# Nanobody design review: coproheme decarboxylase

Target, coproheme decarboxylase from Micrococcales: MLGAHYALFVVYKNCESGVNAGSVAGPLGDYFSSSAVVLRGVYDPSAMSADANLMLWLHSESAVDLQKAFRYLGKVFCNMRVLWSAMGVHRDAEFNKSHVPAFISGEPPKDWLTIYPFVRTPEWYLIPDEERKDMLAEHGDRARAFMSVKPNTLAAFSLGNYEWLLPMESDSLIDLVDLMRALRYTRARRYVLLETPFYTGRRIGIADVQEVLST

Starting nanobody: QVQLQESGGGLVQAGGSLRLSCTTSGRLFANLDMSWFRQAPGEEREFVGAIRRGGGSKYYADSVKGRFTISRDNAKNTFYLQMNSLKTEDTAVYYCAAAGFEVGFRPSEFLYWGQGTQVTVSS

The two are predicted to dock like this:
């Protein structure tokens, strides 16, 4: 049976001014040290979206374990509200070396994350395979100039209201911006029905969460 | 809680070899991202090498590639740093560091640290 790799993205909003910044690093460190769920990153989205105060990226081969981790995180961040969350999946059968998501291959996390969902128009799935392949090739060619950006495309069908999730990470924030602008000029864009919300955040250490939330 | 203890440091002549060990305590040894750092007097901690959880990828600083090897022994809950072809500039206190979550290569990302073991390379 082919393996499945789930990822969960959670964006929080403060319900009150500042979180009691007693150390979350201890409890989070202890939890993830004894769990099969992997925390890839904690992100500071300050000033990128008015409502977003913290972002997390988790992954596991078990969706149930991600649900358990999500409930545990709700206790740790009890003074915050979930502003947005989404789960996606990557299947090993779709795996080849040029398309391995970085979080699956074990590459170190990058300094910046942009996560957004998208939904295609119905026509995208119904056009001839050659036409779709040609438009994806154009899209890939435009993206080639931005090799610092690591996309981690995930399927989301049936997991919520989205078809795809696009966690993109880079050590260069400007490369994330320039890539998104460049991709506006591809034929595949005509077949996008929805691609919001966008959340962008700077990866921080767990020990830094207190400072980020206190201001 | 994860506790780390280094051992195997000492004095060695240039060109020699030394093997450091980092014994871990705690649950799910395979869940640890593990790194070796070193610190010479008056300098900041420097990344040496890392091994990803689950027997995963290994990464090395350019200054040690080809000479140092990181490995793990799951039966002993132990991480190793094999140091060959040692140079005087390898003289430092060596630290093992770990996290139960994914980390990059900066010291500030690691939650758990050993106390360090001295390696001295004489000419």
């Amino acid at each position: 049976m082919l393996g499945a790799h789930y990822a969960l993205f959670v964006v929080y909003k403060n319900c009150e001014s500042g979180v009691n910044a007693g150390s979350v690093a201890g409890p989070l460190g202890d939890y993830f040290s004894s769990s099969a769920v992997v925390l890839r990153g904690v992100y500071d989205p300050s000033a990128m979206s008015a409502d977003a105060n913290l972002m997390l990226w988790l992954h596991s081969e078990s969706a149930v374990d991600l649900q358990k981790a999500f409930r545990y995180l709700g206790k740790v961040f009890c003074n915050m509200r979930v502003l947005w969350s989404a789960m996606g999946v990557h299947r090993d059968a779709e795996f080849n070396k040029s398309h391995v998501p970085a979080f699956i291959s074990g590459e170190p996390p990058k300094d910046w994350l942009t996560i957004y969902p998208f939904v295609r128009t119905p026509e995208w799935y119904l056009i001839p395979d050659e036409e779709r392949k040609d438009m994806l090739a154009e899209h890939g060619d435009r993206a080639r100039a931005f090799m610092s950006v690591k996309p981690n495309t995930l399927a989301a069908f049936s997991l919520g209201n989205y078809e795809w999730l696009l966690p993109m990470e880079s050590d260069s924030l400007i490369d994330l911006v320039d890539l998104m602008r460049a991709l506006r000029y591809t034929r595949a864009r005509r077949y996008v029905l929805l691609e919001t919300p966008f959340y962008t955040g700077r990866r921080i250490g767990i020990a830094d969460v207190q400072e980020v939330l206190s201001t | 809680q994860v506790q780390l203890q280094e051992s195997g440091g000492g004095l060695v002549q240039a060109g020699g070899s030394l093997r450091l060990s980092c014994t871990t305590s705690g649950r799910l040894f395979a869940n640890l991202d593990m790194s070796w750092f070193r610190q010479a007097p008056g300098e900041e901690r420097e990344f040496v090498g890392a091994i990803r959880r689950g027997g995963g990828s290994k990464y090395y600083a350019d200054s040690v590639k080809g000479r140092f090897t990181i490995s793990r022994d799951n039966a002993k809950n132990t991480f190793y740093l094999q140091m060959n072809s040692l140079k005087t500039e390898d003289t430092a206190v060596y630290y093992c560091a770990a996290a139960g979550f994914e980390v990059g290569f900066r010291p500030s990302e690691f939650l758990y640290w050993g106390q360090g073991t001295q390696v001295t390379v004489s000419s």

The site centres on the target's strand residues Val38, Leu39, Arg40, His59 and Arg203. Around them lie a helical stretch from Ala25 to Ser34, the hydrophobic Ile206, and a loop carrying Gly106, Pro108 and Pro109. The starting binder engages this surface mainly through CDR3, with CDR1 near the helical stretch and CDR2 near the loop.

Residues are numbered sequentially along each chain, without an antibody numbering scheme. All structures and outcomes here are computed predictions, and none has been measured.

## The central strands and their rim

Step 1 makes three swaps in the starting binder: arginine 52 to asparagine, glutamate 102 to alanine and glutamate 109 to aspartate. Arg52 only grazes target Gly106 and Pro108, while Glu109 forms a salt bridge with target Arg203. Glu102 reaches widely across the target, with a salt bridge to Arg40, hydrogen bonds to His59 and Arg203, backbone pairing with Leu39, and packing against Val38 and Pro109.

Predicted affinity falls, and the starting design remains the baseline. Asp109 keeps its salt bridge and Asn52 stays peripheral. Ala102 retains the backbone pairing but cannot bond with the side chains of target Arg40 or His59, which is the likeliest cost. Binder Tyr59 also loses a hydrogen bond to target Gly106.

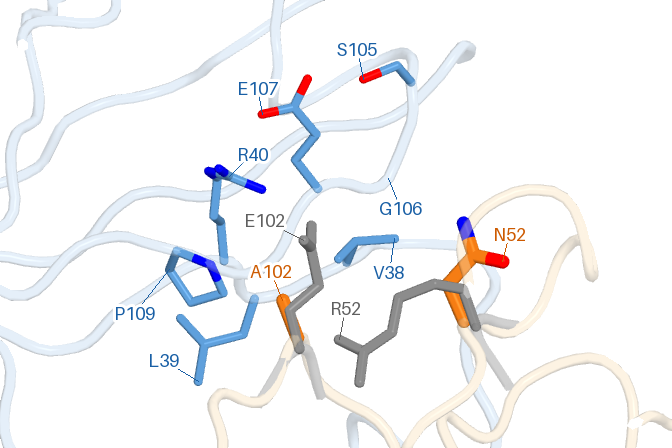
Glutamate 102 to alanine and arginine 52 to asparagine, with old side chains gray, new ones orange, and target residues including Arg40 and Gly106 blue. The close-ups each come from a single predicted structure, whose polar contacts are dashed; some don't hold up in repeat predictions, and the text doesn't count them.

Step 2 changes binder phenylalanine 101 to valine, glutamate 102 to tyrosine and valine 103 to tryptophan. On either side of Glu102 and its polar network, Phe101 rests against target Gly29, Leu39 and Ile206, and Val103 brushes target Pro108, Pro109 and Arg203.

The modelled interface deteriorates sharply, and the binder can no longer be placed reliably. Shrinking a hydrophobic contact while removing the neighbouring charge may be responsible, but the effects cannot be separated.

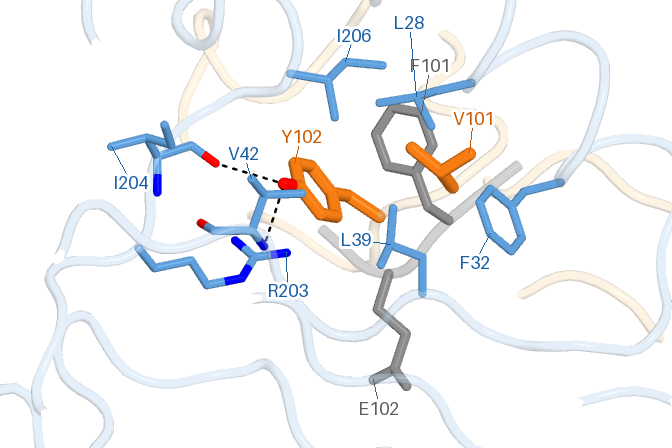
Glutamate 102 to tyrosine and phenylalanine 101 to valine, with target Phe32, Leu39, Arg203 and Ile206.

Step 3 swaps binder valine 103 to alanine, arginine 106 to leucine and tyrosine 112 to phenylalanine. Arg106 forms a salt bridge with target Asp111, though it also lies near the positive target Arg203. Val103 makes only light contact, as does Tyr112 beside target Gly29, Asp30 and Ser33.

Together these are predicted to diminish binding greatly, so the baseline stands. Leucine cannot form the salt bridge, but with no dependable pose that explanation is a guess.

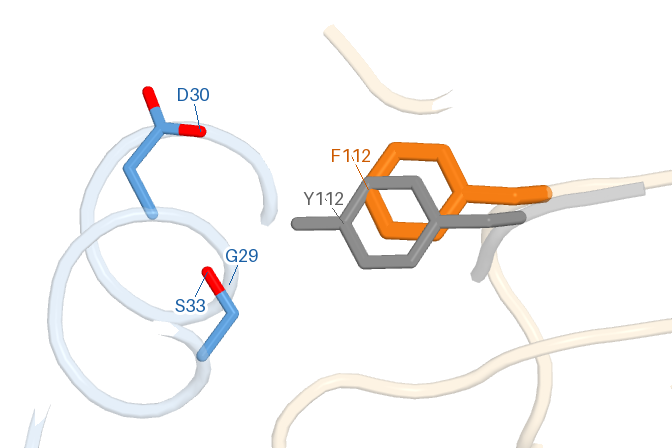
Tyrosine 112 to phenylalanine, with target Gly29, Asp30 and Ser33.

## The helical edge

Step 4 changes binder glycine 100 to serine and glutamate 109 to aspartate. Gly100 scarcely reaches target Phe32 and Ser33, and Glu109 pairs with target Arg203.

Predicted affinity rises, and both swaps enter the baseline. Ser100 hydrogen-bonds to the backbone of target Gly29 and fits against Phe32 and Ser33, while Asp109 preserves the salt bridge. Binder Arg106 gains a bond to the backbone of target Arg203, although binder Asn31, Arg53 and Tyr59 lose contacts. A small polar side chain filling space beside the helix is a plausible cause, but serine is not tested alone.

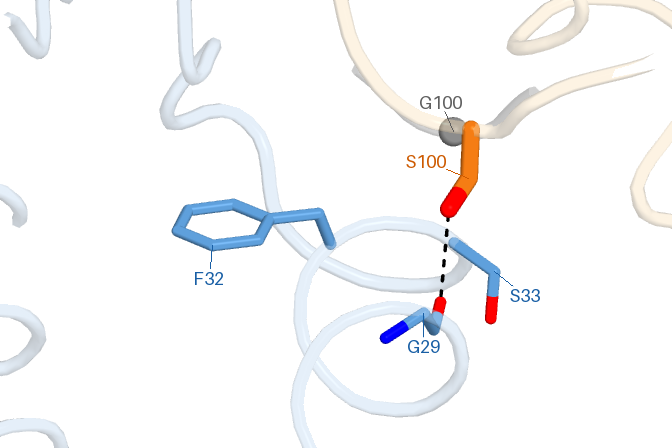
Glycine 100 to serine, with target Gly29, Phe32 and Ser33.

Step 5 makes a single CDR1 swap, leucine 28 to alanine. In the baseline, this leucine leans on target Ser33.

The modelled interface improves, and Ala28 is carried forward. The alanine itself hardly meets Ser33, but binder Asn31 gains hydrogen bonds to the backbone of target Phe32 and Ser35. Removing bulk probably lets CDR1 settle against the end of the helix.

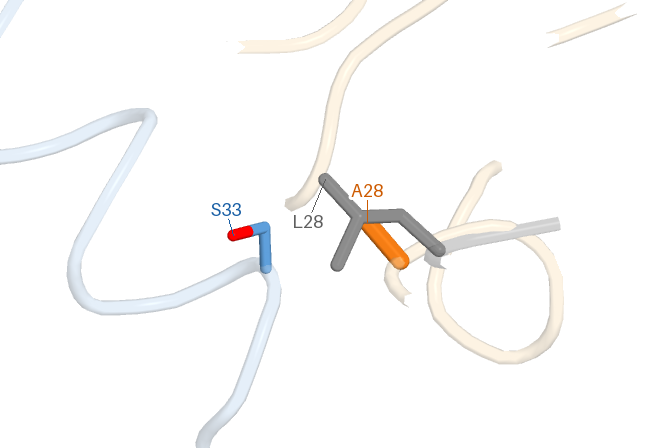
Binder leucine 28 to alanine, beside target Ser33.

## The Arg40 patch and its nonpolar flanks

Step 6 changes binder glutamate 102 to glycine. The glutamate bonds with target Arg40, His59 and the Leu39 backbone, and lies against Val38 and Pro109.

Predicted affinity falls steeply, and the swap is dropped. Gly102 holds no lasting contact, even through its backbone. Binder Val103 now meets target Arg40 and Pro109, but binder Asn31 and Tyr59 lose contacts. Since alanine keeps the backbone pairing in step 1, glycine's flexibility may add to the cost of losing the carboxylate.

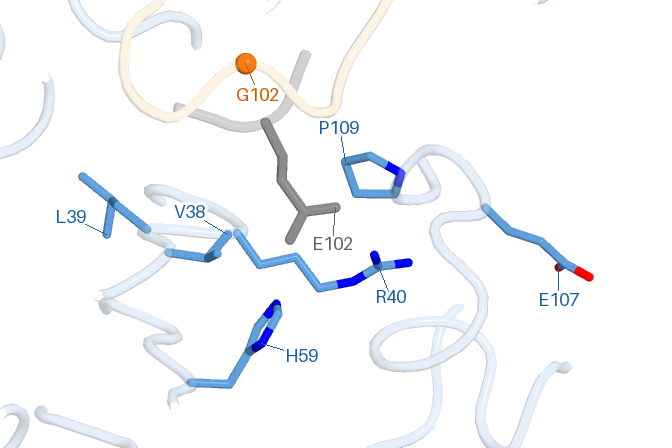
Glutamate 102 to glycine, with target Val38, Leu39, Arg40, His59 and Pro109.

Step 7 swaps binder glutamate 102 to methionine and valine 103 to leucine, replacing the partner of target Arg40 and its lightly engaged neighbour.

The pair is predicted to diminish binding severely, and no trustworthy pose emerges. Methionine has roughly glutamate's reach without its charge, which suggests that length alone does not satisfy this patch.

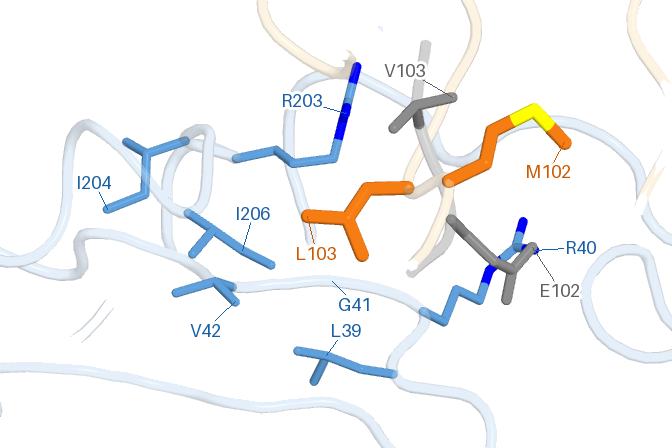
Valine 103 to leucine and glutamate 102 to methionine, with target Leu39, Arg40, Arg203 and Ile206.

Step 8 changes binder arginine 53 to serine and leucine 111 to arginine. Arg53 skims target Val38, while Leu111 sits against target Ala25 and Ile206.

The modelled interface deteriorates badly, leaving the binder's position uncertain. A long, charged side chain would suit that nonpolar patch poorly, although losing Arg53 may also count.

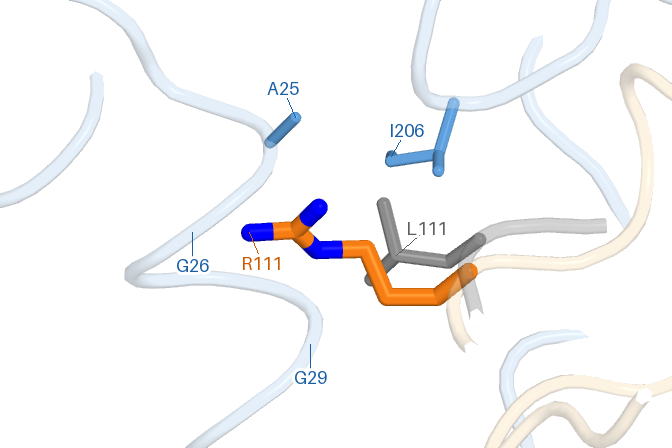
Leucine 111 to arginine, with target Ala25, Gly26, Gly29 and Ile206.

Step 9 swaps binder tyrosine 59 to isoleucine, valine 103 to isoleucine and arginine 106 to phenylalanine. Tyr59 lies against target Pro108, Val103 brushes the same loop, and Arg106 bonds to the backbone of target Arg203.

A large fall in predicted affinity follows, with no reliable structure to inspect. Losing the tyrosine ring or the arginine's hydrogen bond could each contribute.

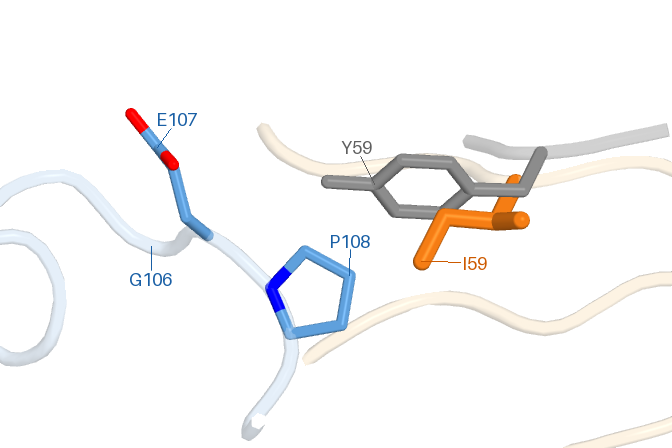
Tyrosine 59 to isoleucine, with target Gly106, Glu107 and Pro108.

Step 10 changes only binder tyrosine 59 to leucine, at the contact with target Pro108.

Predicted affinity falls a long way. Leu59 still meets Pro108, and binder Phe101 gains packing on the helix, but binder Asn31 loses its bond to target Phe32 and binder Leu111 leaves target Ala25. These shifts do not readily explain so large a loss. Aromatic rings often stack well on proline, which may be why neither leucine nor isoleucine appears to substitute.

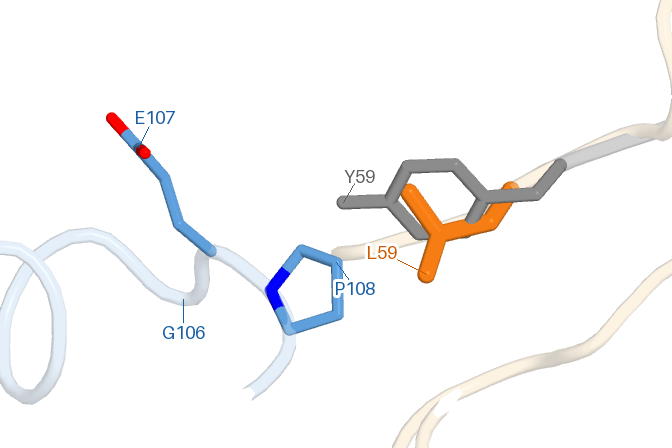
Tyrosine 59 to leucine, with target Gly106, Glu107 and Pro108.

Step 11 swaps binder valine 103 to tyrosine and arginine 106 to glutamine. The valine sits loosely by target Pro108 and Pro109, and the arginine bonds to the backbone of target Arg203.

The modelled interface deteriorates greatly, and the pose is unresolved. Tyrosine may crowd the loop, or the shorter glutamine may miss the backbone bond.

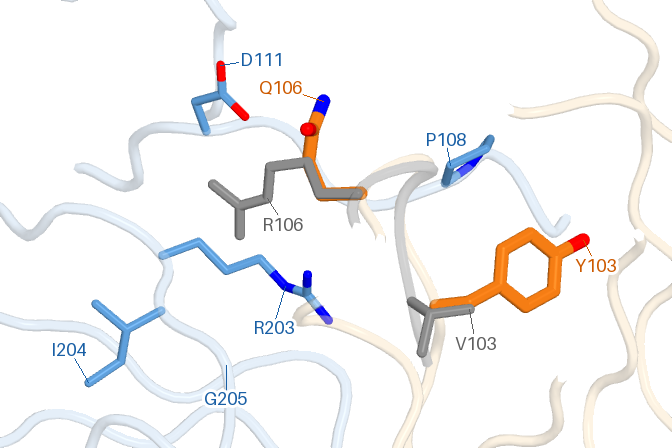
Valine 103 to tyrosine and arginine 106 to glutamine, with target Pro108, Asp111 and Arg203.

Step 12 changes binder leucine 111 to asparagine, where the leucine covers target Ala25 and Ile206.

This swap alone is predicted to diminish binding sharply, so the baseline is still the design from step 5. Asn111 only grazes target Gly29 and Ile206, and binder Asn31 loses its hydrogen bonds to the target backbone, despite extra packing by binder Phe101. Asparagine is close to leucine in size, so this result, alongside step 8, points to a need for nonpolar character here.

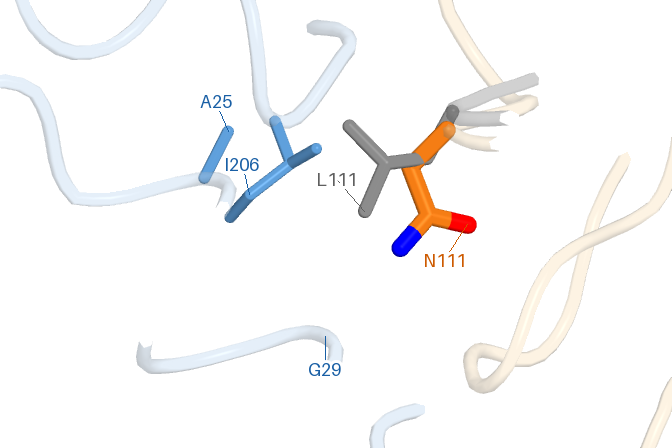
Leucine 111 to asparagine, with target Ala25, Gly29 and Ile206.

## The Gly106 loop and the Leu39 patch

Step 13 swaps binder glycine 54 to isoleucine, serine 57 to asparagine and phenylalanine 101 to tryptophan. Neither CDR2 residue touches the target consistently, while Phe101 rests on target Leu39 and Ile206.

The combination is predicted to boost binding and becomes the baseline. Ile54 packs against target Val38 and Gly106, and Asn57 hydrogen-bonds to the backbone of target Ser105 and Gly106. The larger ring of Trp101 keeps the old contacts and extends to target Leu28 and Gly29. Binder Arg52 also settles onto target Pro108. Each swap plausibly helps by reaching unused surface, but none can be credited separately.

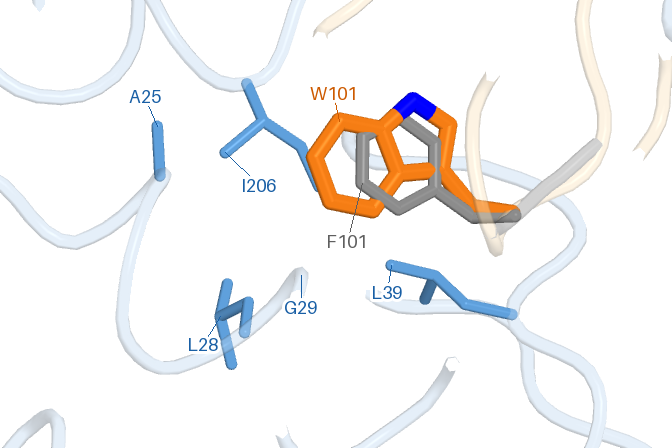
Phenylalanine 101 to tryptophan, with target Ala25, Leu28, Gly29, Leu39 and Ile206.

## The target's arginines and the helix end

Step 14 changes binder arginine 106 to glutamine and aspartate 109 to tryptophan. Both engage target Arg203, the arginine by a hydrogen bond to its backbone and the aspartate by a salt bridge.

Predicted affinity falls, and neither swap is kept. Gln106 has no stable contact, while Trp109 spreads over target Arg203, Ile204 and Gly205. The added packing apparently fails to repay the lost polar bonds.

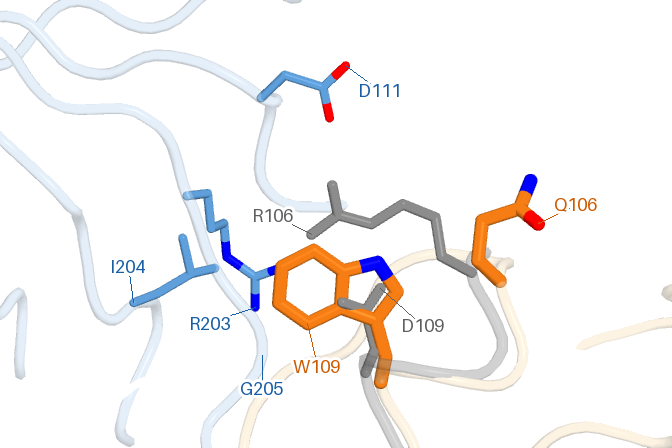
Aspartate 109 to tryptophan and arginine 106 to glutamine, with target Asp111, Arg203, Ile204 and Gly205.

Step 15 swaps binder valine 103 to threonine and aspartate 109 to glutamate. Val103 lightly touches target Pro108 and Pro109, and Asp109 pairs with target Arg203.

Predicted affinity is essentially unchanged, and the baseline stays. Thr103 is similar to valine in shape and remains peripheral, while Glu109 keeps the salt bridge. Either acid seems to serve at position 109.

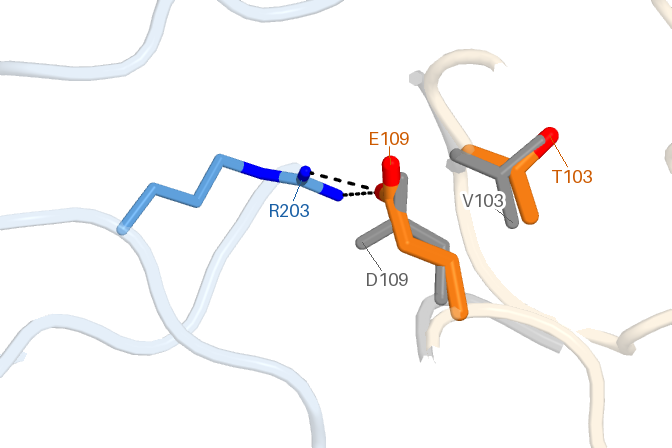
Valine 103 to threonine and aspartate 109 to glutamate, with target Arg203.

Step 16 changes binder glutamate 102 to arginine and aspartate 109 to glutamate. The existing acids form salt bridges with target Arg40 and Arg203, respectively.

The modelled interface deteriorates severely. Glu109 keeps its bridge, and Arg102 retains the packing and the backbone bond with target Leu39. However, it loses the bond to target His59 and puts a positive charge beside Arg40. Because Glu109 appears tolerated in step 15, charge reversal at 102 is the probable cause.

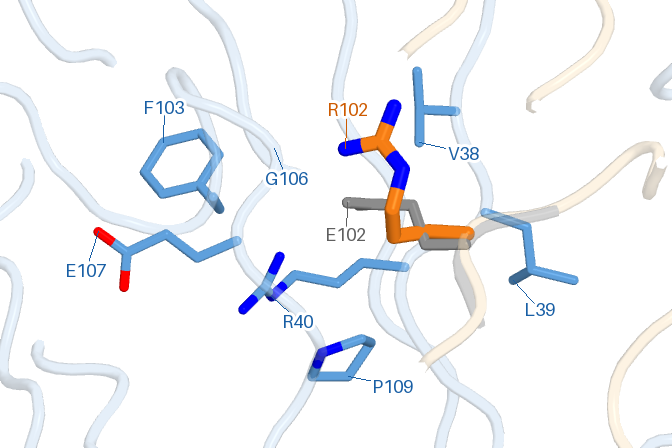
Glutamate 102 to arginine, with target Val38, Leu39, Arg40 and Pro109.

Step 17 swaps binder asparagine 31 to threonine, asparagine 57 to threonine and glycine 104 to tryptophan. Asn31 bonds to the target backbone at Phe32, Ser33 and Ser35, and Asn57 does so at Ser105 and Gly106. Gly104 makes slight contact with target Pro109 and Arg203.

Predicted affinity falls heavily, and the binder has no convincing placement. Threonine may be too short to reproduce the amide bonds, and tryptophan may not fit where glycine sits, but the cause is unresolved.

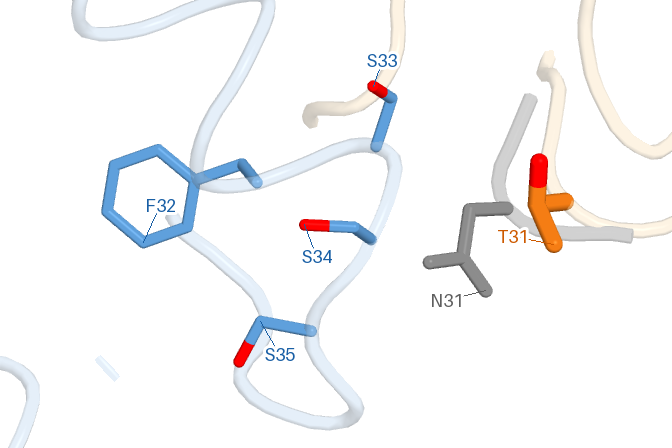
Asparagine 31 to threonine, with target Phe32, Ser33, Ser34 and Ser35.

## The whole interface

The best design is the baseline from step 13, which differs from the start by Ala28, Ile54, Asn57, Ser100, Trp101 and Asp109. Its predicted affinity is far higher than that of the starting nanobody, and its interface is modelled with confidence.

Final nanobody: QVQLQESGGGLVQAGGSLRLSCTTSGRAFANLDMSWFRQAPGEEREFVGAIRRIGGNKYYADSVKGRFTISRDNAKNTFYLQMNSLKTEDTAVYYCAAASWEVGFRPSDFLYWGQGTQVTVSS

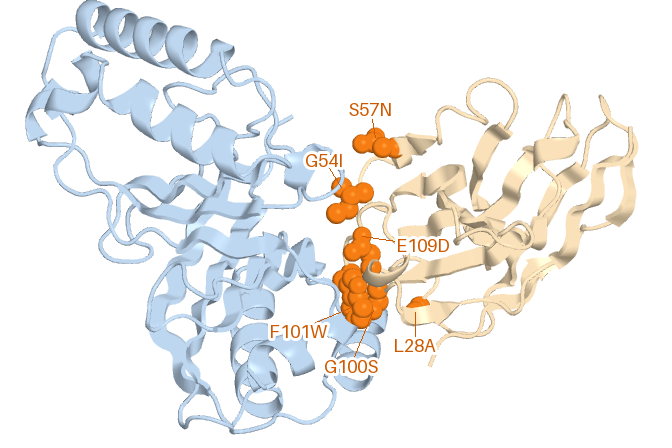
The final complex, with the target pale blue, the binder pale orange, and side chains that differ from the start as orange spheres.

The predictions favor a binder whose CDR3 places glutamate at 102 against target Arg40 and His59, with its backbone paired to Leu39. Single swaps also support a nonpolar leucine at binder position 111 by target Ala25, tyrosine at 59 over target Pro108, and a small residue at binder position 28.

Evidence from combined swaps is less direct. It favors serine at binder position 100 beside the helix, a large aromatic at 101 over target Leu39 and Ile206, and isoleucine at 54 against target Val38. It also favors asparagines at binder positions 31 and 57 to bond with exposed target backbone, and arginine at 106 with either acid at 109 to engage target Arg203.

The changes to avoid in the binder are neutral or positive residues at 102, polar ones at 111, and aliphatic replacements for Tyr59. Bulky residues at 103 or 104 also merit caution, although they appear only alongside other swaps that remove established contacts.